# Reshaping a nanobody against a Spo0A homolog

Our target is the Stage 0 sporulation protein A homolog from a Lachnospiraceae bacterium.

Here is its sequence: MKRILIIDDSPFIYKEVAATLEGLDYEVIGHAKSGEEGIAMVQELQPDIITLDIVMPGIDGIETAQKLIEIAPNTKIVMLSSLCDHDTVSEVESLGLKYLVSKPIEKEVLIETLEKVCKE

And here is the starting nanobody, numbered sequentially along the chain: QVQLQESGGGLVQAGGSLRLSCAASGSIGRLIWMGWYRQAPGKEREQVAGIKSDGSTNYADSVKGRFTISRDNDTVYLQMNSLKPEDTAVYYCAAVYYPGYILVIDGSYWGQGTQVTVSS

Computed backbone of the complex, before any changes:
């Protein structure tokens, strides 16, 4: 059972991810509504996987990911974005991250992404 | 493994119109986003317009109301009306695809660029 923390300011994404993962070998253990809250919750909850939205108020998902890589280097990060243009892809790649899922989330894509992340 | 080929650039008088096309070919995966960037001499490359796989579009403020992006499968078009000398630039097509079963960030591609020159 892999433990997932969702970092996203929208309740819609939380519900969508939780519904997609229902009945699978994943447990959503928390939902942070900002990058700052997410950083604190990672330290408390020590998730296996983070799903991280890029566009958030306060520190954005890119800045959040930079911090998470530093403080939780063994935690896997899957970026989510409604903005998956070339610039966004390049920015995620510059962090050394491999996984970006476009919103709206397709169930098959999210499940495949999580399977690949767990194998690495 | 995806090649992008732009066409439709050239020289036009201020107030005129041009239509750019960009065709994607090769081992095409699942389309996420296609769009246009431009780079004027001495300036940074900027996103002009984009279109997501679901058909939603975005535009730079400087071109709203004058430029229209559209897509037909793996070909993207940029209709440029009411052209100004400030629109003079090399225009680049860009695309983001999911490559097959591997969700890796290296699914983004550039064209070679096409020159647009707007004379006063």
């Amino acid at each position: 059972m892999k433990r997932i923390l969702i970092i996203d300011d929208s309740p819609f994404i939380y519900k969508e991810v939780a519904a997609t993962l229902e009945g699978l070998d994943y447990e959503v253990i928390g939902h942070a509504k900002s990058g700052e809250e997410g950083i604190a919750m990672v330290q408390e909850l020590q998730p296996d996987i983070i799903t991280l939205d890029i566009v958030m108020p306060g520190i954005d998902g890119i800045e959040t990911a930079q911090k998470l890589i530093e403080i939780a280097p063994n935690t896997k990060i899957v970026m989510l974005s409604s903005l998956c243009d070339h610039d966004t892809v390049s920015e995620v790649e510059s962090l050394g991250l491999k996984y970006l899922v476009s919103k709206p989330i397709e169930k098959e894509v999210l499940i495949e992404t999580l399977e690949k992340v767990c194998k690495e | 493994q995806v090649q992008l080929q732009e066409s439709g650039g050239g020289l036009v008088q201020a107030g005129g119109s041009l239509r750019l096309s960009c065709a994607a070919s090769g081992s095409i995966g699942r389309l996420i986003w296609m769009g246009w960037y431009r780079q004027a001499p001495g300036k940074e490359r900027e996103q002009v317009a984009g279109i997501k796989s679901d058909g939603s579009t975005n535009y730079a403020d400087s071109v709203k109301g004058r430029f229209t992006i559209s897509r037909d499968n793996d070909t993207v078009y940029l209709q440029m009306n009411s052209l100004k000398p400030e629109d003079t630039a090399v225009y680049y097509c860009a695309a983001v695809y999911y490559p097959g079963y591997i969700l890796v960030i290296d699914g983004s591609y550039w064209g070679q660029g096409t020159q647009v020159t707007v004379s006063s």

Every structure and every change in binding we discuss is computed, and none has been confirmed by measurement.

## Design 1: W33L and S108V

Our calculations indicate that W33L with S108V disfavors complex formation. In the starting binder, W33 in CDR1 rests against the target's D85, while S108 in CDR3 touches and hydrogen bonds to the target's H86. Leucine offers less surface than tryptophan, and valine has no hydroxyl. But the variant cannot be placed reliably, and we cannot divide the blame. The starting nanobody remains our parent sequence, the one we build on.

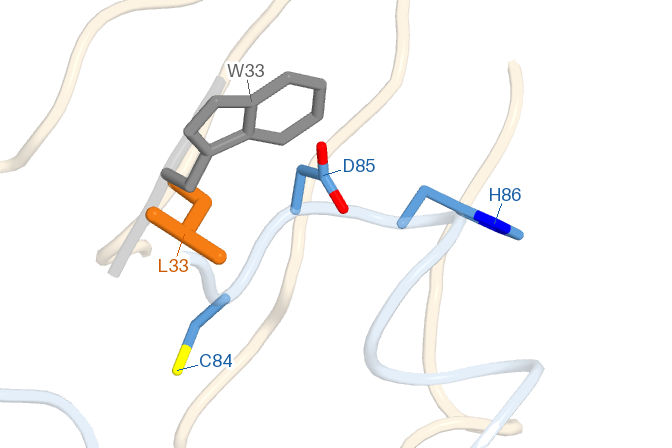
W33L beside target C84, D85 and H86, with the variant overlaid on the parent's pose; the old side chain is gray, the new one orange and the target's residues blue. In every panel, a dashed line is a polar contact in that particular model; the text counts only contacts that most of the models share.

## Design 2: Y101D

We assess the Y101D variant, and the predicted verdict is beneficial. The CDR3 tyrosine only grazes E112 and K116 on a target helix. Aspartate forms a salt bridge with K116, and the binder's neighboring I102 gains contact with that same lysine. Trading a loosely engaged ring for a complementary charge probably explains the gain. Y101D joins the parent sequence.

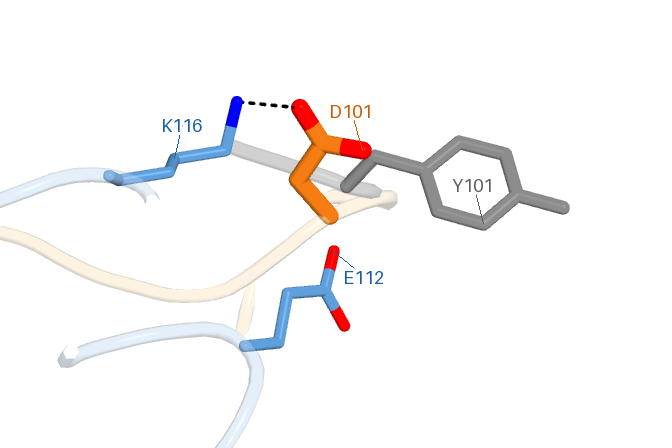
Y101D with the target's E112 and K116.

## Design 3: A95D

According to the prediction, A95D makes the binder much worse at holding the target. This alanine, at the base of CDR3, just brushes the target's H86, and with aspartate no dependable complex emerges. Perhaps the site has too little room or water for a carboxylate. We keep A95.

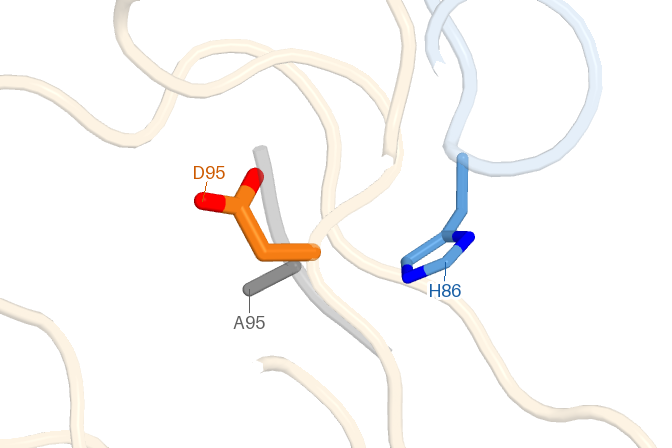
A95D near the target's H86, with the variant superimposed on the parent's pose.

## Design 4: I102V and S108L

Our calculations indicate that I102V and S108L together favor complex formation. Both lie in CDR3. Isoleucine touches the target's V109, E112, T113 and K116, whereas valine keeps only E112 and T113. Leucine meets the target's H86 and V89, as serine does in the parent, but brings more nonpolar surface.

Elsewhere, binder K52 gains contact with target C84, and binder V96 loses target D85. Better hydrophobic coverage by leucine is plausible, though neither substitution is tested alone. We carry both forward.

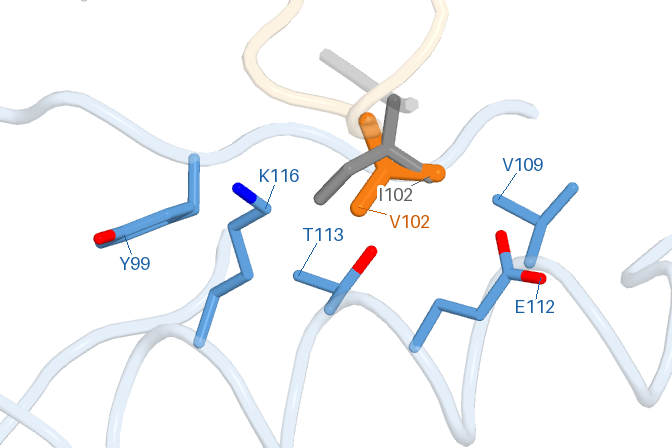
I102V among the target's Y99, V109, E112, T113 and K116.

## Design 5: L108E

For L108E, the computed verdict is detrimental. Glutamate still lies against the target's H86 and V89, and even adds hydrogen bonds to the side chain and backbone of S90. However, it brings a negative charge close to the target's E93, and the binder's I32 and K52 both lose target C84. Repulsion and the cost of shedding water may outweigh the new bonds. L108 stays.

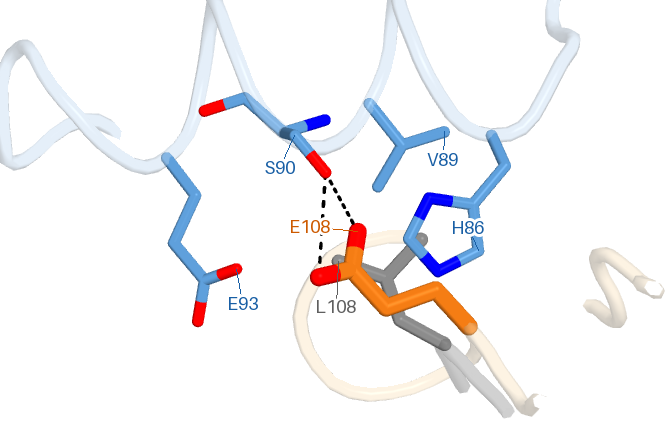
L108E alongside the target's H86, V89, S90 and E93.

## Design 6: W33Y

The prediction is that W33Y leaves the binder far less able to hold the target. In the current parent sequence, this tryptophan spans the target's C84, D85 and H86. With tyrosine, we get no trustworthy arrangement of the two proteins. An aromatic ring alone is apparently insufficient, and the breadth of the indole may be what counts. We retain W33.

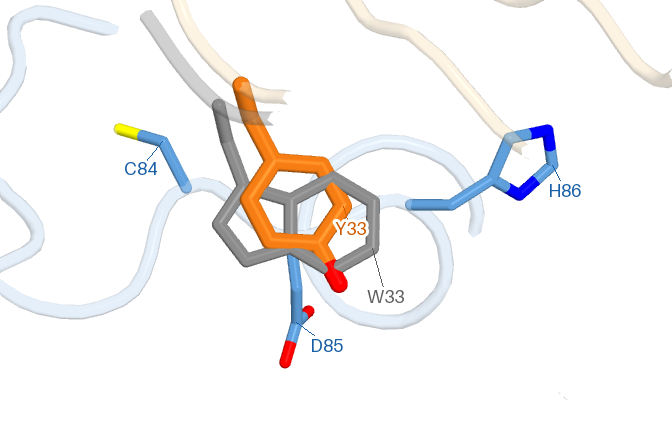
W33Y next to the target's C84, D85 and H86.

## Design 7: A94R

Our calculations indicate that A94R strongly disfavors complex formation. A94, at the start of CDR3, sits against the target's H86, a histidine that the binder's W33 and L108 also touch. The arginine variant has no reliable bound structure, so we can only infer that a long, charged side chain crowds this spot. The parent sequence is unchanged.

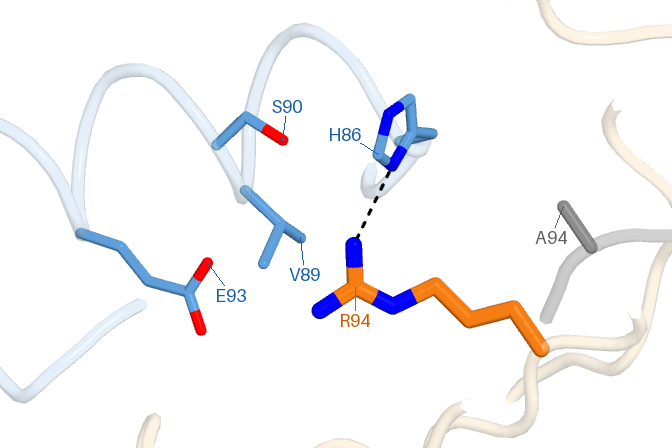
A94R with the target's H86, V89, S90 and E93.

## Design 8: L103G

We evaluate L103G, and the predicted verdict is highly beneficial. The CDR3 leucine leans on the target's Y99. Glycine works through its main chain instead, hydrogen bonding to the backbone of target L100, in a strand, and to target T113. Binder R30 also gains target V109, and binder V102 gains target K116, although binder D101 now approaches the like-charged target E108.

Why would removing a side chain help? Glycine's small size and flexibility probably let the loop settle close enough to pair with the strand. L103G enters the parent sequence.

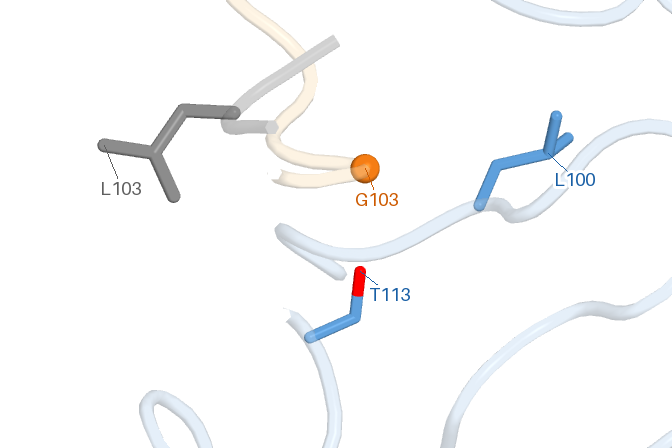
L103G with the target's L100 and T113, the old binder overlaid on the new pose.

## Design 9: W33H and V102D

According to the prediction, W33H with V102D greatly weakens the binder's hold. In the parent, W33 covers the target's C84, D85 and H86, and V102 lies against its E112, T113 and K116. The variant yields no credible placement. Histidine shrinks the ring, and aspartate could be repelled by E112 despite the nearby lysine, but this design alone cannot separate those effects. We take neither.

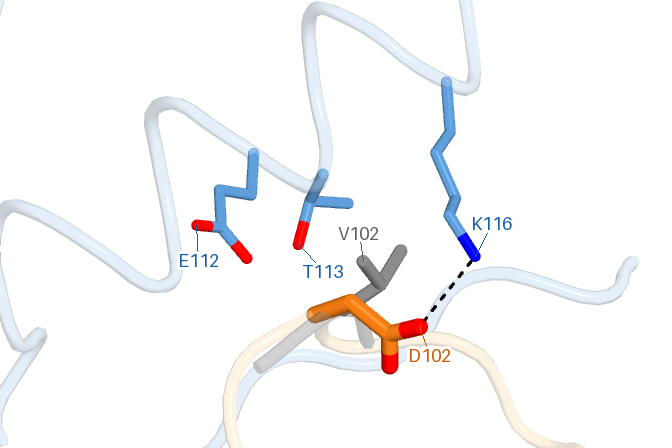
V102D beside the target's E112, T113 and K116.

## Design 10: K52Q and L108Q

In our calculations, K52Q with L108Q disfavors complex formation. K52, in CDR2, hydrogen bonds to the target backbone at S82 and K103 and touches C84. Glutamine keeps only the S82 bond and touches target L83 instead. At binder position 108, glutamine retains target H86 and V89 and exchanges contact with S90 for a hydrogen bond to E93. Binder Y98 also loses target V109.

As with L108E, a new polar bond comes with no overall gain, though here K52Q could be responsible. Both substitutions are dropped.

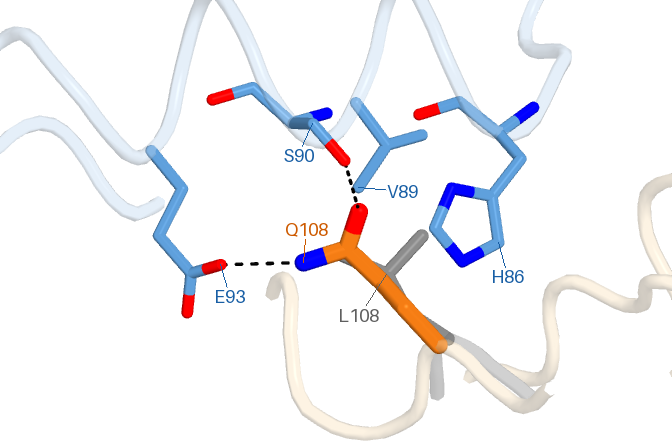
L108Q near the target's H86, V89, S90 and E93.

## Design 11: W33H

Now take W33H alone: the computed verdict is detrimental. Histidine keeps the target's C84 and D85 but no longer reaches H86, and the backbone of binder Y109 loses its hydrogen bond to that residue. This again suggests that the full indole matters, so W33 stays. The setback is milder than in design 9, which implies that V102D adds damage of its own there.

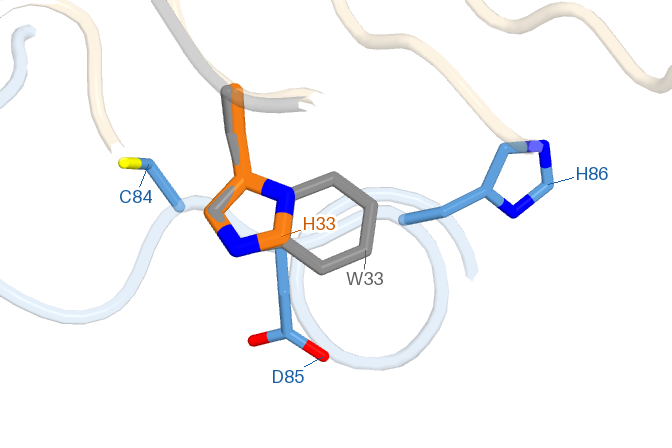
W33H against the target's C84, D85 and H86.

## Design 12: V96N and Y109H

V96N with Y109H is predicted to make the binder much worse at gripping the target. In the parent's CDR3, V96 nestles against target H86 and V89, and Y109 bonds to H86 through its backbone. We have no dependable structure for the variant. A polar amide may suit valine's niche poorly, but Y109H could contribute too. Neither is kept.

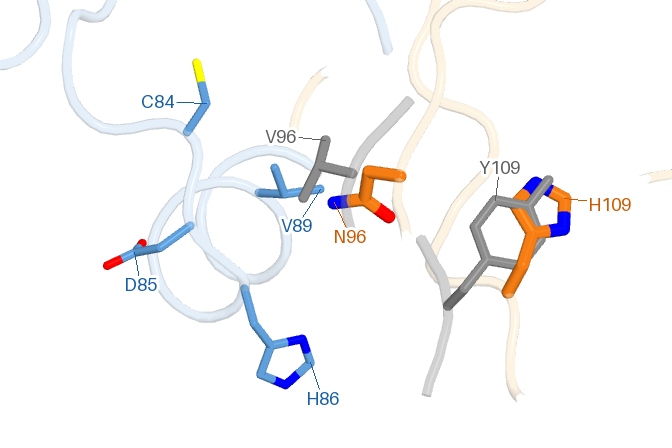
V96N and Y109H with the target's C84, D85, H86 and V89.

## Design 13: A94N

Our calculations indicate that A94N heavily disfavors complex formation. Asparagine still touches the target's H86, but look elsewhere: binder W33 loses H86, binder V102 loses target E112, and binder I105 loses target Y99. The extra bulk seems to nudge the whole interface out of place. Taken with A94R, this argues for a very small residue, and alanine remains.

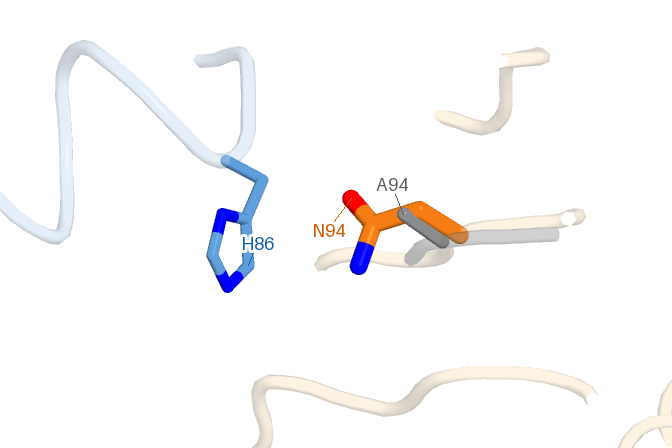
A94N beside the target's H86.

## Design 14: Y98T and Y109F

We assess Y98T with Y109F; the predicted verdict is detrimental. Y98, in CDR3, contacts the target's V101 and V109 and hydrogen bonds to the backbone of its S102. Threonine makes no lasting contact, whereas phenylalanine at binder position 109 preserves the backbone bond to target H86. That points toward Y98T, without isolating it. We stay with the parent sequence.

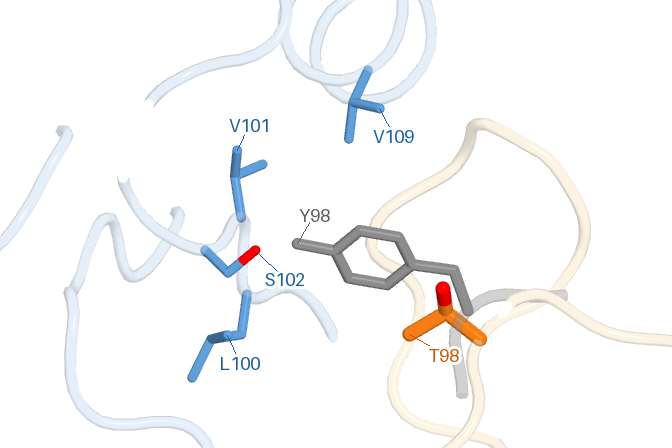
Y98T among the target's L100, V101, S102 and V109.

## Design 15: G103Y and L108F

According to the prediction, G103Y with L108F makes the binder far poorer at holding the target. The parent's G103 bonds through its backbone to target L100 and T113, while L108 covers target H86, V89 and S90. With two added rings, the complex cannot be modelled with confidence. Tyrosine may block the close approach that glycine allows, and phenylalanine may also be too bulky. We discard both.

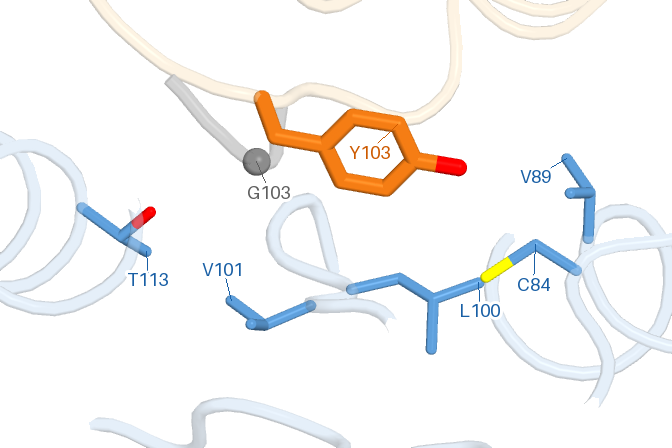
G103Y with the target's C84, V89, L100, V101 and T113.

## Design 16: V102H

Our calculations indicate that V102H disfavors complex formation. Histidine keeps valine's contacts with the target's E112 and K116 but loses T113, and binder V104 parts from K116. Considering isoleucine and aspartate as well, a compact nonpolar side chain seems the best fit against this helix. V102 stays.

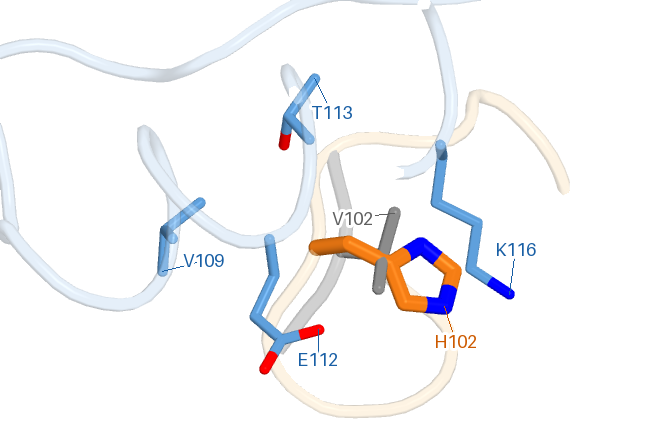
V102H alongside the target's V109, E112, T113 and K116.

## Design 17: I32T and A95H

For I32T with A95H, the computed verdict is severely detrimental. In the parent, I32 in CDR1 only skims the target's C84 and S102, and A95 hardly reaches its H86. Such light contacts do not explain the loss, and the variant gives no reliable complex to inspect. A95D hints that position 95 needs to stay small, but I32T may share the blame. Neither goes forward.

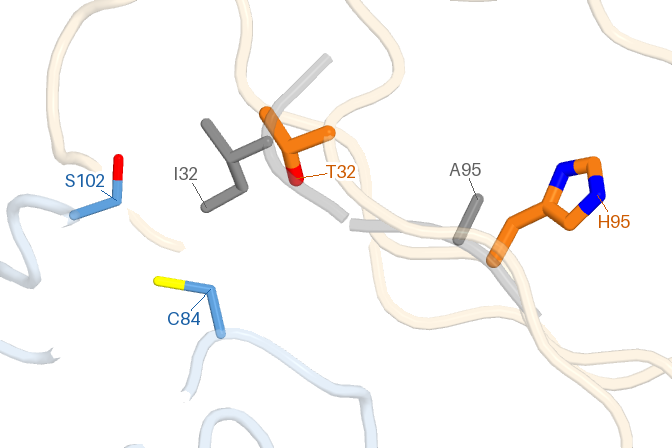
I32T and A95H with the target's C84 and S102.

## Design 18: Y98Q

According to the prediction, Y98Q makes the binder better at holding the target. Tyrosine's contacts with target V101, V109 and S102 give way to a hydrogen bond from glutamine to the backbone of target L100. Meanwhile, binder R30 loses its salt bridge with target E106, and binder V102 loses target E112.

Given those losses, the contacts explain the gain only in part. Glutamine may secure the strand that the binder's G103 already engages, with a reach that threonine lacks. We keep Y98Q.

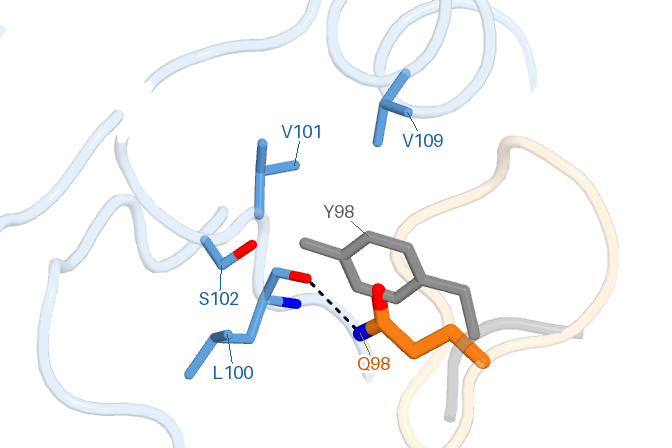
Y98Q near the target's L100, V101, S102 and V109.

## What this target wants from a binder

Design 18 is our best overall. It carries Y98Q, Y101D, I102V, L103G and S108L, has a confidently modelled interface, and is predicted to bind far better than the starting nanobody.

Here is its sequence: QVQLQESGGGLVQAGGSLRLSCAASGSIGRLIWMGWYRQAPGKEREQVAGIKSDGSTNYADSVKGRFTISRDNDTVYLQMNSLKPEDTAVYYCAAVYQPGDVGVIDGLYWGQGTQVTVSS

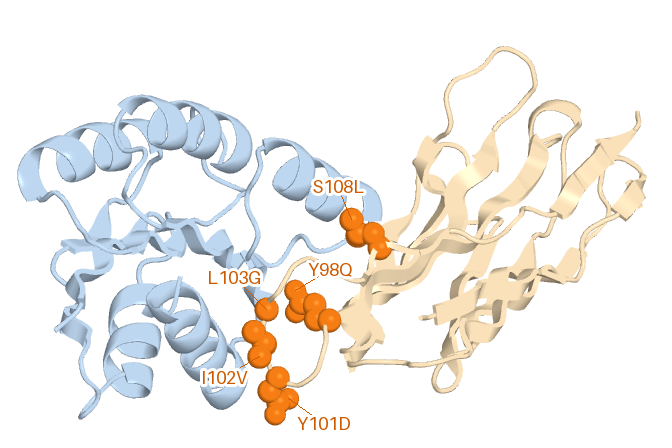
The whole final complex, with the target pale blue, the binder pale orange and the side chains that differ from the start as orange spheres.

So what do the predictions favor? First, a snug fit around the target's H86. That means a broad tryptophan at binder position 33, small alanines at 94 and 95, and probably nonpolar side chains at 96 and 108, which also reach target V89. Around them, the binder's W110 touches H86, its Y37 hydrogen bonds to target D87, and its K52 bonds to the target's loop backbone, though none of these three is tested alone.

Second, they favor a CDR3 that meets the target's backbone around K98 and L100. Glycine at binder position 103 and glutamine at 98 both bond to L100. The binder's I105, never varied, pairs with the backbone of K98 and lies against target V89, V92 and Y99.

Third, beside the target helix bearing K116, they favor a compact nonpolar residue at binder position 102 and aspartate over tyrosine at 101, although that aspartate's salt bridge is not evident in the final model.

The predictions argue against shrinking the binder's W33, enlarging A94 or A95, restoring bulk at 103, or placing acids at 102 and 108, near the target's own glutamates. And they suggest judging any new hydrogen bond by what the rest of the interface gives up to make it.